# Mutating a minibinder against a VCBS repeat-containing protein

Target, a VCBS repeat-containing protein from Adineta steineri (possibly a single domain): MLAVADVNSDNLPDIIVANYGSNNVGVLLNGGSGTFLAQTTYTTDTNPYSVAVADVNSDGKLDIVVANYGSNDVGVLLNAGTGTFLAQTIYASGTNPYSTAVADVNSDSKPDIIVANYGSNDVGVLIQC

Starting minibinder, 82 residues: SLKNLSEANQDKLADAIAEVMAPIASEEDVKEIEKEAEENGIDYDKDKEDENYKKRLYKAAAKFFIKMGKPGPERFRINLIQ

In silico complex, binder last:
Amino acid sequence: MLAVADVNSDNLPDIIVANYGSNNVGVLLNGGSGTFLAQTTYTTDTNPYSVAVADVNSDGKLDIVVANYGSNDVGVLLNAGTGTFLAQTIYASGTNPYSTAVADVNSDSKPDIIVANYGSNDVGVLIQC
Amino acid sequence: SLKNLSEANQDKLADAIAEVMAPIASEEDVKEIEKEAEENGIDYDKDKEDENYKKRLYKAAAKFFIKMGKPGPERFRINLIQ
């Protein structure tokens, strides 16, 4: 699965793709006029299935959250600047996460991660402290 | 416990759950949740012509199970992970 968001603040939507078989996330920056720059890849854990894009550390920059289906974790890649990303931080999830979203669900102004887990048949709520 | 969240936060959580579940739900999954909603008297807008039908269904079901303090049916169980 993929996401579309402006990750380098140029008001052009970019493409973020989970490369399931290659264990990375691809970022295709929008070059304008219907063109996209060559994909830059960032290593994930095993079998990234879906991505969500949101500001997870409240620094005003959009970050990448990835559901790593094969390794049973969620990866967070913080935006280091204008569309480049830091190495992921992993957080345990249930078994086989395959859909994820970001929202502040306890009014602490710190975004939380919601993940649907196929293997454990549940929805995990990861509260950021 | 999730049932102790304010009404507004329960709504936000239900919305986020619907956001992750609705896009990946098979027709079979949707029929199971529709059955759960009818069996539990869960009220939701049943206009299937609306493109947001699945999200409304899942949000209504999630909100009900959060408020009841129950994990919900299979594939809809809600777990707090720290």

The site was mostly β-strand, with adjoining loops. The binder's first helix lay across target residues including Tyr98 to Ala101, Val105 and Ile114, while its C-terminal strand paired with the target's backbone at Val123 and Val125.

All structures and binding effects here were computed, not measured. Each variant was compared with the parent sequence, meaning the best design up to that point.

## Arginine 77 to tyrosine, isoleucine 78 to valine

In the binder's strand, Arg77 lay against target Asp122 and paired with Val123, while Ile78 grazed target Val123 and Val125. Predicted affinity was essentially unchanged, so the parent stayed. Both replacements kept those contacts, probably because backbone pairing does not require a particular side chain.

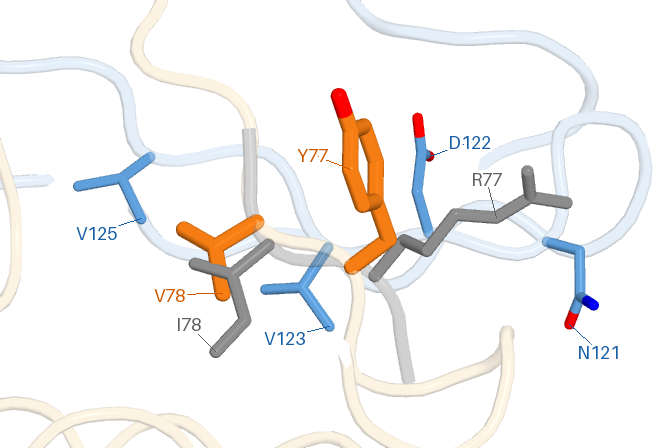
Tyr77 and Val78 near target Asp122, Val123 and Val125, with old side chains gray, new ones orange and target residues blue. These views use one predicted model apiece and draw its polar contacts as dashes; the text follows the consensus of the predictions, so the two can differ.

## Valine 20 to isoleucine, arginine 77 to lysine

Val20, in the helix, nestled among target Ser99, Thr100, Ala101, Ile114 and Ala116, with a backbone hydrogen bond to Ser99. Arg77 rested on target Asp122. This pair was computed to be neutral and was not kept. Ile20 traded target Ser99 and Thr100 for Val115, and Lys77 behaved like arginine. The largely nonpolar patch apparently had room for an extra carbon.

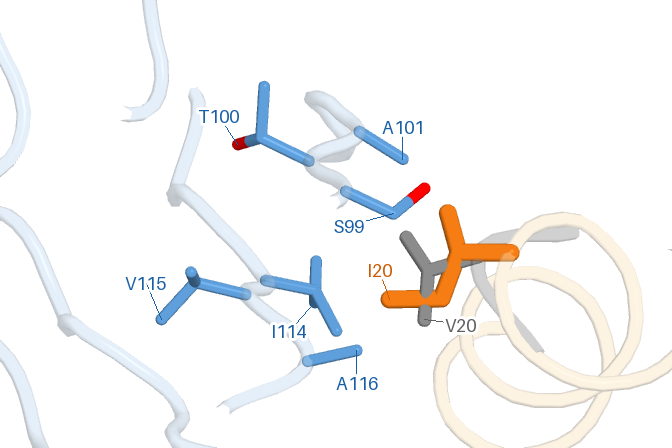
Valine 20 to isoleucine, with target Ala101, Ile114, Val115 and Ala116.

## Lysine 12 to phenylalanine, arginine 75 to alanine

Helix residue Lys12 brushed the target loop at Asp104, Val105 and Ser107. Strand residue Arg75 hydrogen-bonded to target Tyr98 and touched Tyr118. Predicted affinity decreased, and no reliable binding pose emerged. An aromatic ring may suit that mostly polar loop poorly, but the two mutations could not be separated.

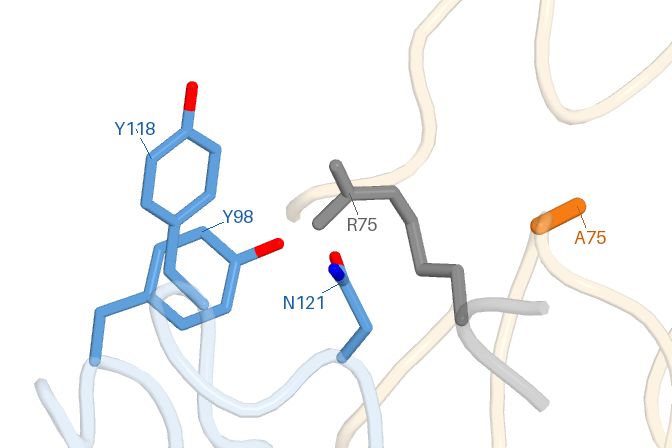
Arginine 75 to alanine, overlaid on the parent's pose, near target Tyr98 and Tyr118.

## Alanine 16 to aspartate, valine 20 to glutamate

Ala16 and Val20, a helical turn apart, both contacted target Ile114. The variant was computed to be strongly unfavorable, and its placement was uncertain. Two carboxylates would have to shed water to cover this nonpolar surface, a likely reason for the drop.

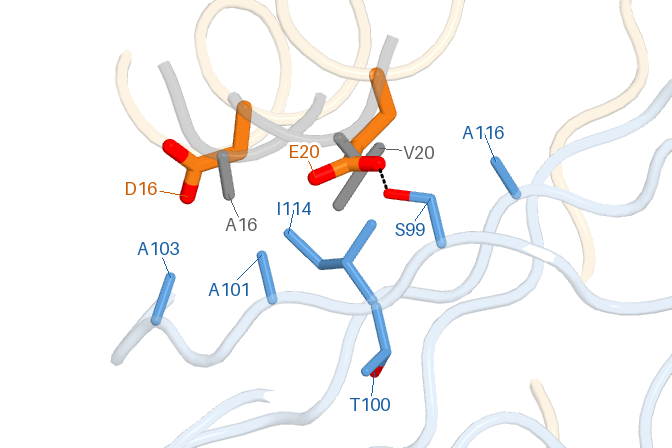
Asp16 and Glu20 with target Ala101, Ala103, Ile114 and Ala116.

## Asparagine 9 to aspartate, isoleucine 78 to tyrosine

Early in the helix, Asn9 touched target Val105 and Asn106 and hydrogen-bonded to Ser107. Ile78 was peripheral. Predicted affinity held steady, as did the parent sequence. Asp9, shaped like asparagine, lost target Val105 but kept the hydrogen bond. Tyr78 settled against target Val123, while a few contacts elsewhere disappeared.

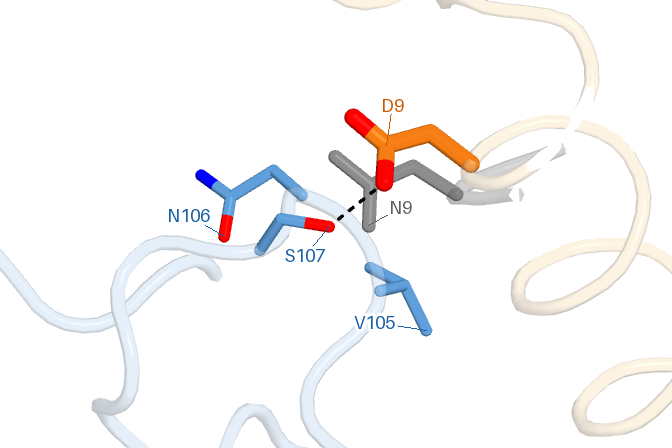
Asparagine 9 to aspartate beside target Val105, Asn106 and Ser107.

## Leucine 5 to valine

Leu5, in the loop before the helix, only skimmed target Val105. Shortening it was computed to be unfavorable. Val5 made firmer contact with that valine, and binder Met21 and Ile78 gained contacts, but Asn9 lost target Asn106 and both Val20 and Ile24 lost interactions with target Ser99. The helix may have shifted.

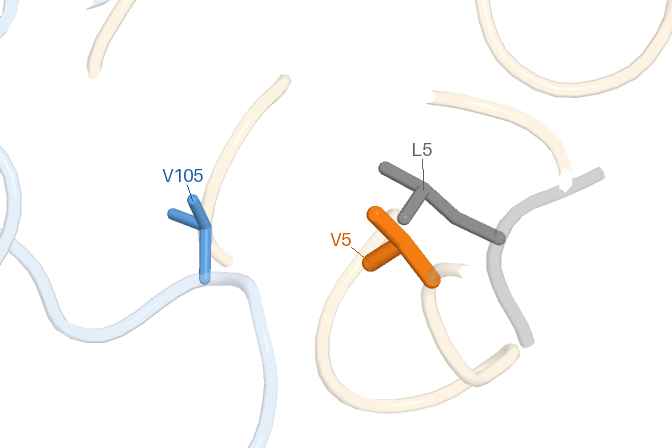
Leucine 5 to valine next to target Val105.

## Glutamate 19 to aspartate

Glu19 reached from the helix to target Ala101. The mutation made little difference to predicted affinity and was set aside. The shorter Asp19 had no lasting target contact, suggesting that this interaction contributed little.

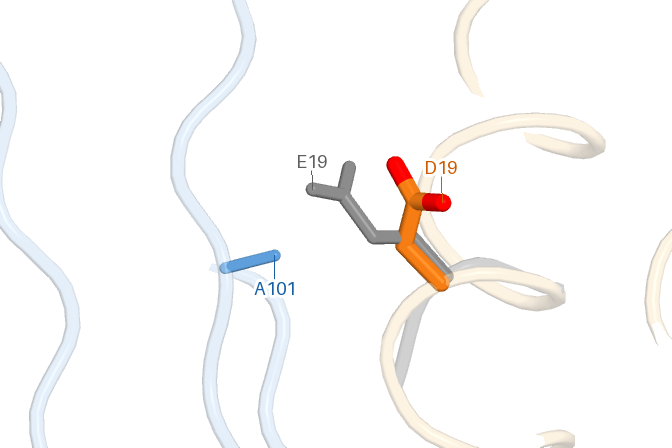
Glutamate 19 to aspartate near target Ala101.

## Asparagine 9 to threonine, arginine 75 to methionine

Asn9 and Arg75 hydrogen-bonded to target Ser107 and Tyr98, respectively. Replacing both decreased predicted affinity and left the pose unresolved. Threonine is shorter than asparagine or aspartate and less suited to a helix, which may have mattered, though methionine could have contributed.

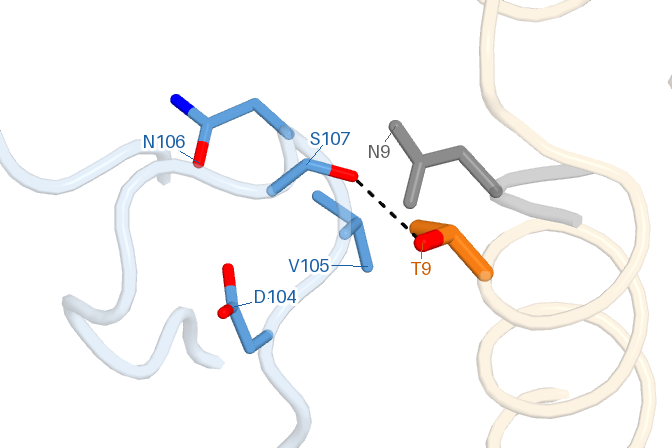
Asparagine 9 to threonine at the target loop from Asp104 to Ser107.

## Valine 20 to phenylalanine, asparagine 79 to tyrosine

Val20 occupied the patch around target Ala101 and Ile114. Asn79 hydrogen-bonded to target Asp122 and paired with Val123 and Val125. The combination was computed to be unfavorable, with no dependable pose. Phenylalanine may have been too bulky where isoleucine fitted, although Tyr79 added bulk too.

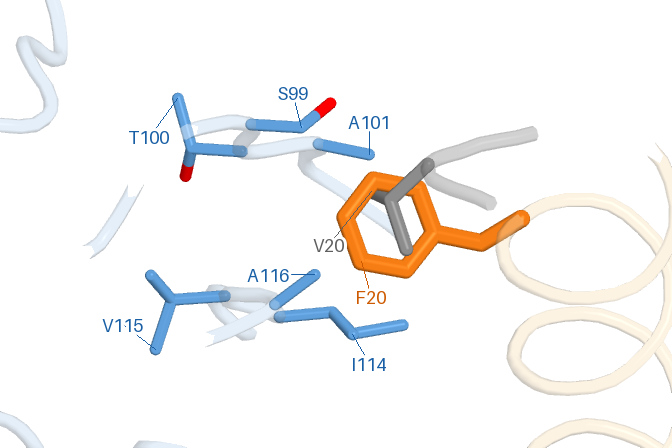
Valine 20 to phenylalanine among target Ser99, Ala101, Ile114 and Ala116.

## Isoleucine 17 to methionine, valine 20 to asparagine

Ile17 leaned from the helix onto target Val123, next to the patch under Val20. Predicted affinity decreased sharply, and the binder could not be placed with confidence. Methionine stays hydrophobic, so burying the polar amide of Asn20 seemed the likelier problem.

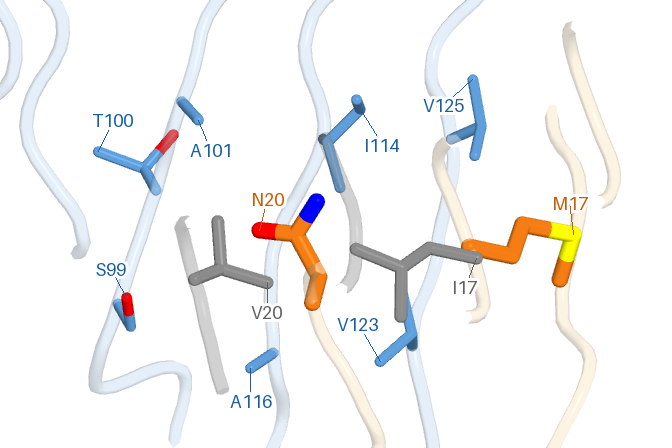
Met17 and Asn20 with target Ala101, Ile114, Ala116 and Val123.

## Isoleucine 17 to tryptophan, glutamine 82 to valine

Ile17 contacted target Val123, and the terminal Gln82 lightly touched target Cys129. This variant was computed to be unfavorable and gave no trustworthy pose. The large indole may have crowded the interface, though its effect was not isolated.

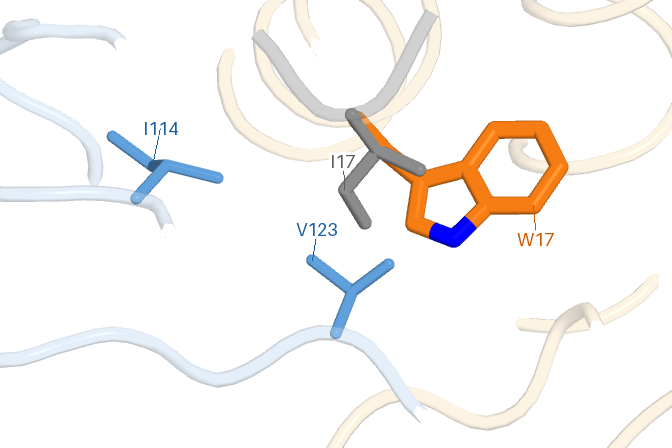
Isoleucine 17 to tryptophan near target Ile114 and Val123.

## Glutamate 74 to glutamine, arginine 75 to serine

Glu74, in the loop before the strand, hydrogen-bonded to target Asn121, while Arg75 engaged target Tyr98 and Tyr118. Predicted affinity barely moved, and the parent remained. Gln74 only grazed the asparagine, and Ser75 made no steady contact. Arginine thus looked dispensable here, shifting suspicion onto Phe12 and Thr9 in the earlier pairs.

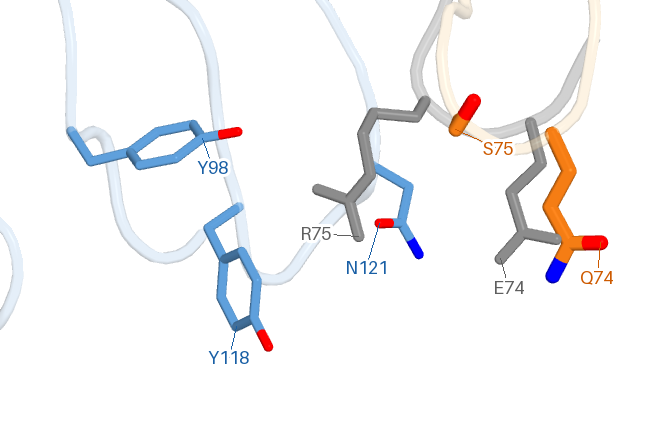
Gln74 and Ser75 with target Tyr98, Tyr118 and Asn121.

## Glutamate 74 to tyrosine

Glu74 both lay against and hydrogen-bonded to target Asn121. With tyrosine there, predicted affinity increased, and this variant became the parent sequence. Tyr74 kept both interactions, while binder Arg75 lost its hydrogen bond to target Tyr98. The ring may have offered a broader packing surface, but the contacts alone did not explain the gain.

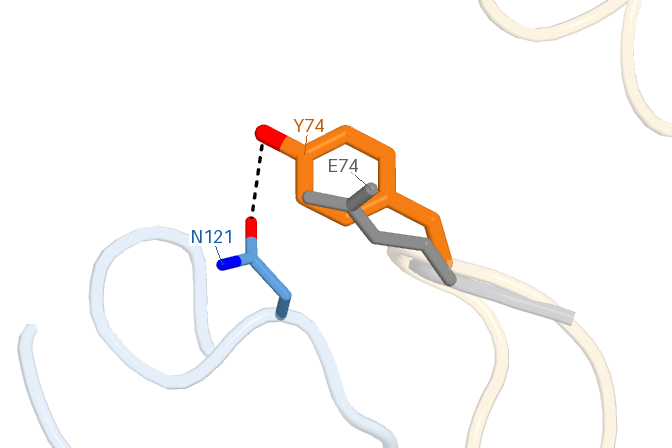
Glutamate 74 to tyrosine beside target Asn121.

## Isoleucine 24 to valine, asparagine 79 to threonine

Helix residue Ile24 covered target Tyr98 and Ser99, and Asn79 bonded to target Asp122, Val123 and Val125. The pair was computed to be favorable and was carried forward. Val24 kept the same partners, whereas Thr79 retained only backbone pairing with target Val125. A snugger valine or threonine's preference for strands could have helped.

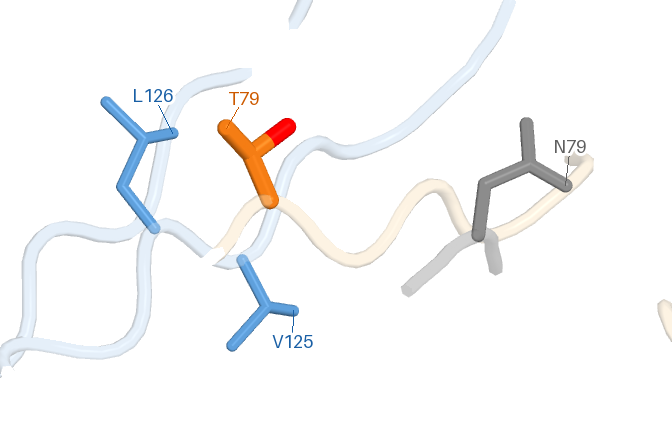
Asparagine 79 to threonine near target Val125 and Leu126, with the old binder overlaid on the new pose.

## Valine 24 to aspartate

Val24 sat on target Tyr98 and Ser99. Predicted affinity decreased with aspartate, so valine stayed. Asp24 hardly reached the tyrosine, and binder Tyr74 lost its packing against target Asn121. A carboxylate is probably a poorer partner for an aromatic ring than valine or isoleucine.

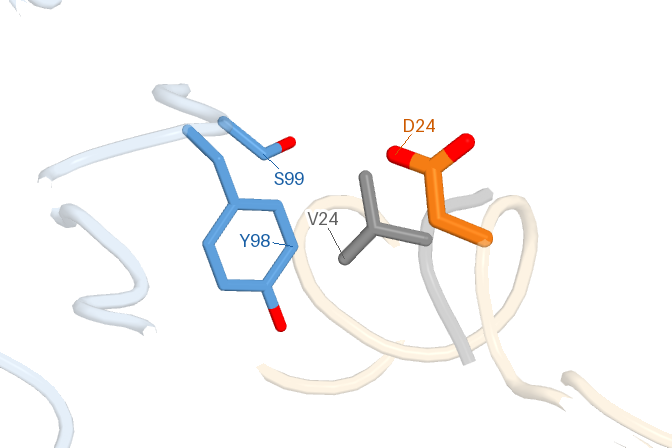
Valine 24 to aspartate with target Tyr98 and Ser99.

## Arginine 77 to lysine, threonine 79 to asparagine

Arg77 touched target Asp122 and paired with Val123, and Thr79 paired with target Val125. The variant was computed to be about equivalent and was not adopted. Lys77 added backbone pairing with target Val125, and Asn79 with Ile127. Restoring asparagine at no evident cost hinted that Val24 drove the earlier gain, although Lys77 clouded the comparison.

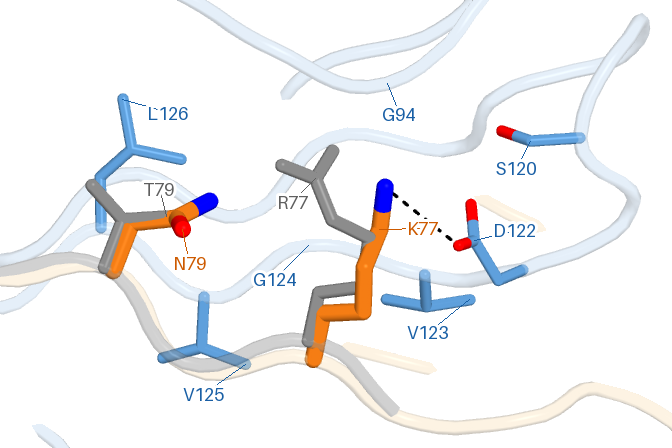
Lys77 and Asn79 along target Asp122 to Leu126.

## Methionine 21 to alanine, leucine 80 to phenylalanine

Met21 extended from the helix to target Val123, and Leu80 from the strand to target Ile127. Together the mutations were computed to be unfavorable. Phe80 kept its partner and added target Cys129, but Ala21 lost contact and binder Leu13 left target Val125. Reduced hydrophobic cover of the two valines plausibly outweighed the addition.

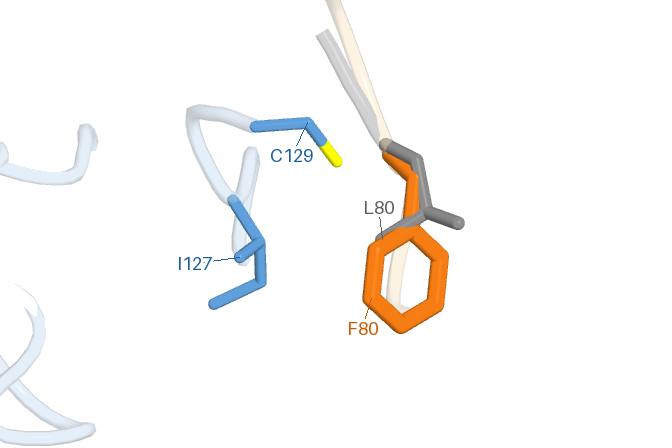
Leucine 80 to phenylalanine with target Ile127 and Cys129.

## Glutamate 19 to tyrosine, phenylalanine 76 to leucine

In this parent, Glu19 just brushed target Ser99 and Ala101, and strand residue Phe76 skimmed target Val123. Predicted affinity stayed level, so neither mutation was kept. Tyr19 rested on target Ala101 and Leu76 remained marginal. Binder Arg77 gained a hydrogen bond to target Ser120 while Val20 lost target Ala116, perhaps an even trade.

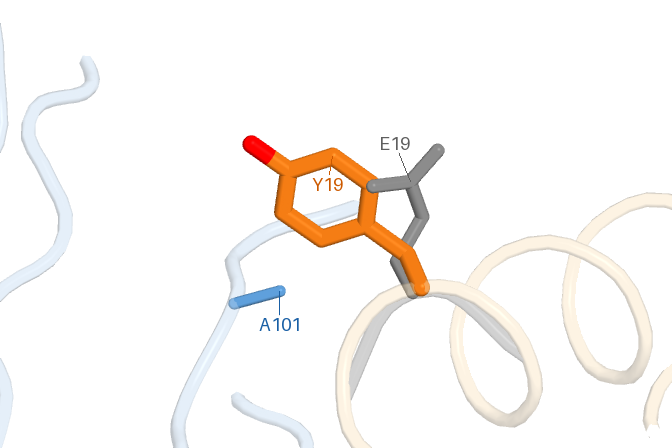
Glutamate 19 to tyrosine near target Ala101.

## Proline 71 to isoleucine, proline 73 to lysine

Both prolines lay in the loop before the strand, without steady target contacts. Predicted affinity increased greatly, and both mutations were kept. Ile71 still made no steady contact, but Lys73 met target Asn121. Binder Tyr74 gained a hydrogen bond to target Tyr98 and contact with Val123, and binder Lys12 bonded to target Ser107. Removing proline's backbone constraints may have let the loop settle, though neither mutation was tested alone.

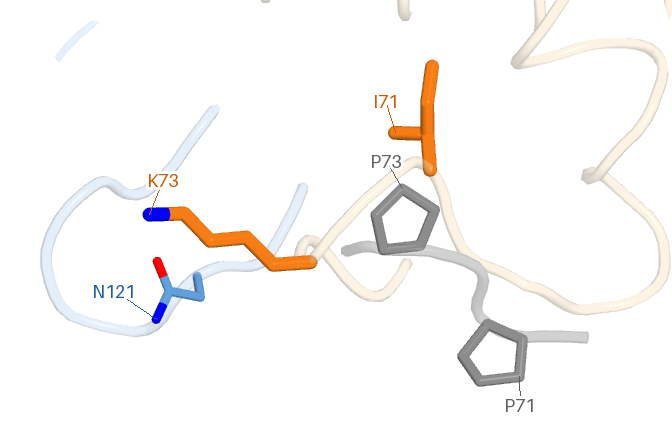
Ile71 and Lys73 with target Asn121.

## The resulting design

That variant was the best overall, with a confidently modelled interface and much higher predicted affinity than the start. It carried Val24, Ile71, Lys73, Tyr74 and Thr79. Its strand paired with the target from Asn121 to Cys129, and binder Arg77 formed a salt bridge with target Asp122.

Final sequence: SLKNLSEANQDKLADAIAEVMAPVASEEDVKEIEKEAEENGIDYDKDKEDENYKKRLYKAAAKFFIKMGKIGKYRFRITLIQ

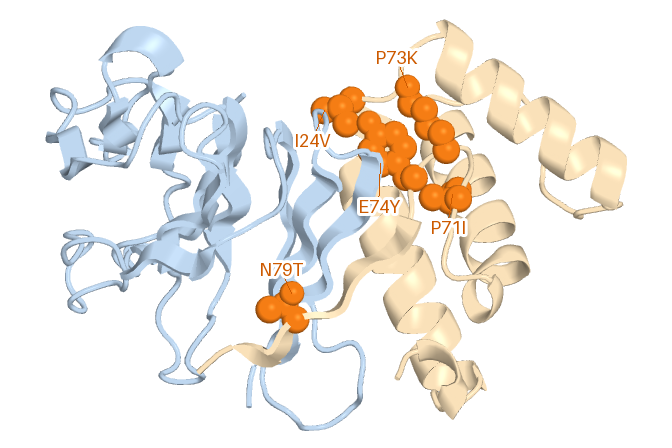
The final complex, with the target pale blue, the binder pale orange and mutated side chains as orange spheres.

## What this target wants from a binder

The predictions favored a hydrophobic helix face beside a backbone-paired strand. On the binder, that meant a small residue at 16, valine or isoleucine at 20 over target Ala101 and Ile114, and valine at 24 against target Tyr98. Leu13 and Met21 covered target Val125 and Val123, and asparagine or aspartate at 9 bonded to target Ser107.

Binder strand positions 75, 77, 79 and 81 supplied the backbone pairing, with some side-chain freedom at 75 through 79. The preceding loop did best with tyrosine at 74 and with both prolines replaced.

The predictions argued against aspartate at 24 and valine at 5. On evidence from paired mutations only, they also disfavored charge at 16, polar or charged residues at 20, large aromatics at 12, 17 or 20, and trimming Met21 to alanine.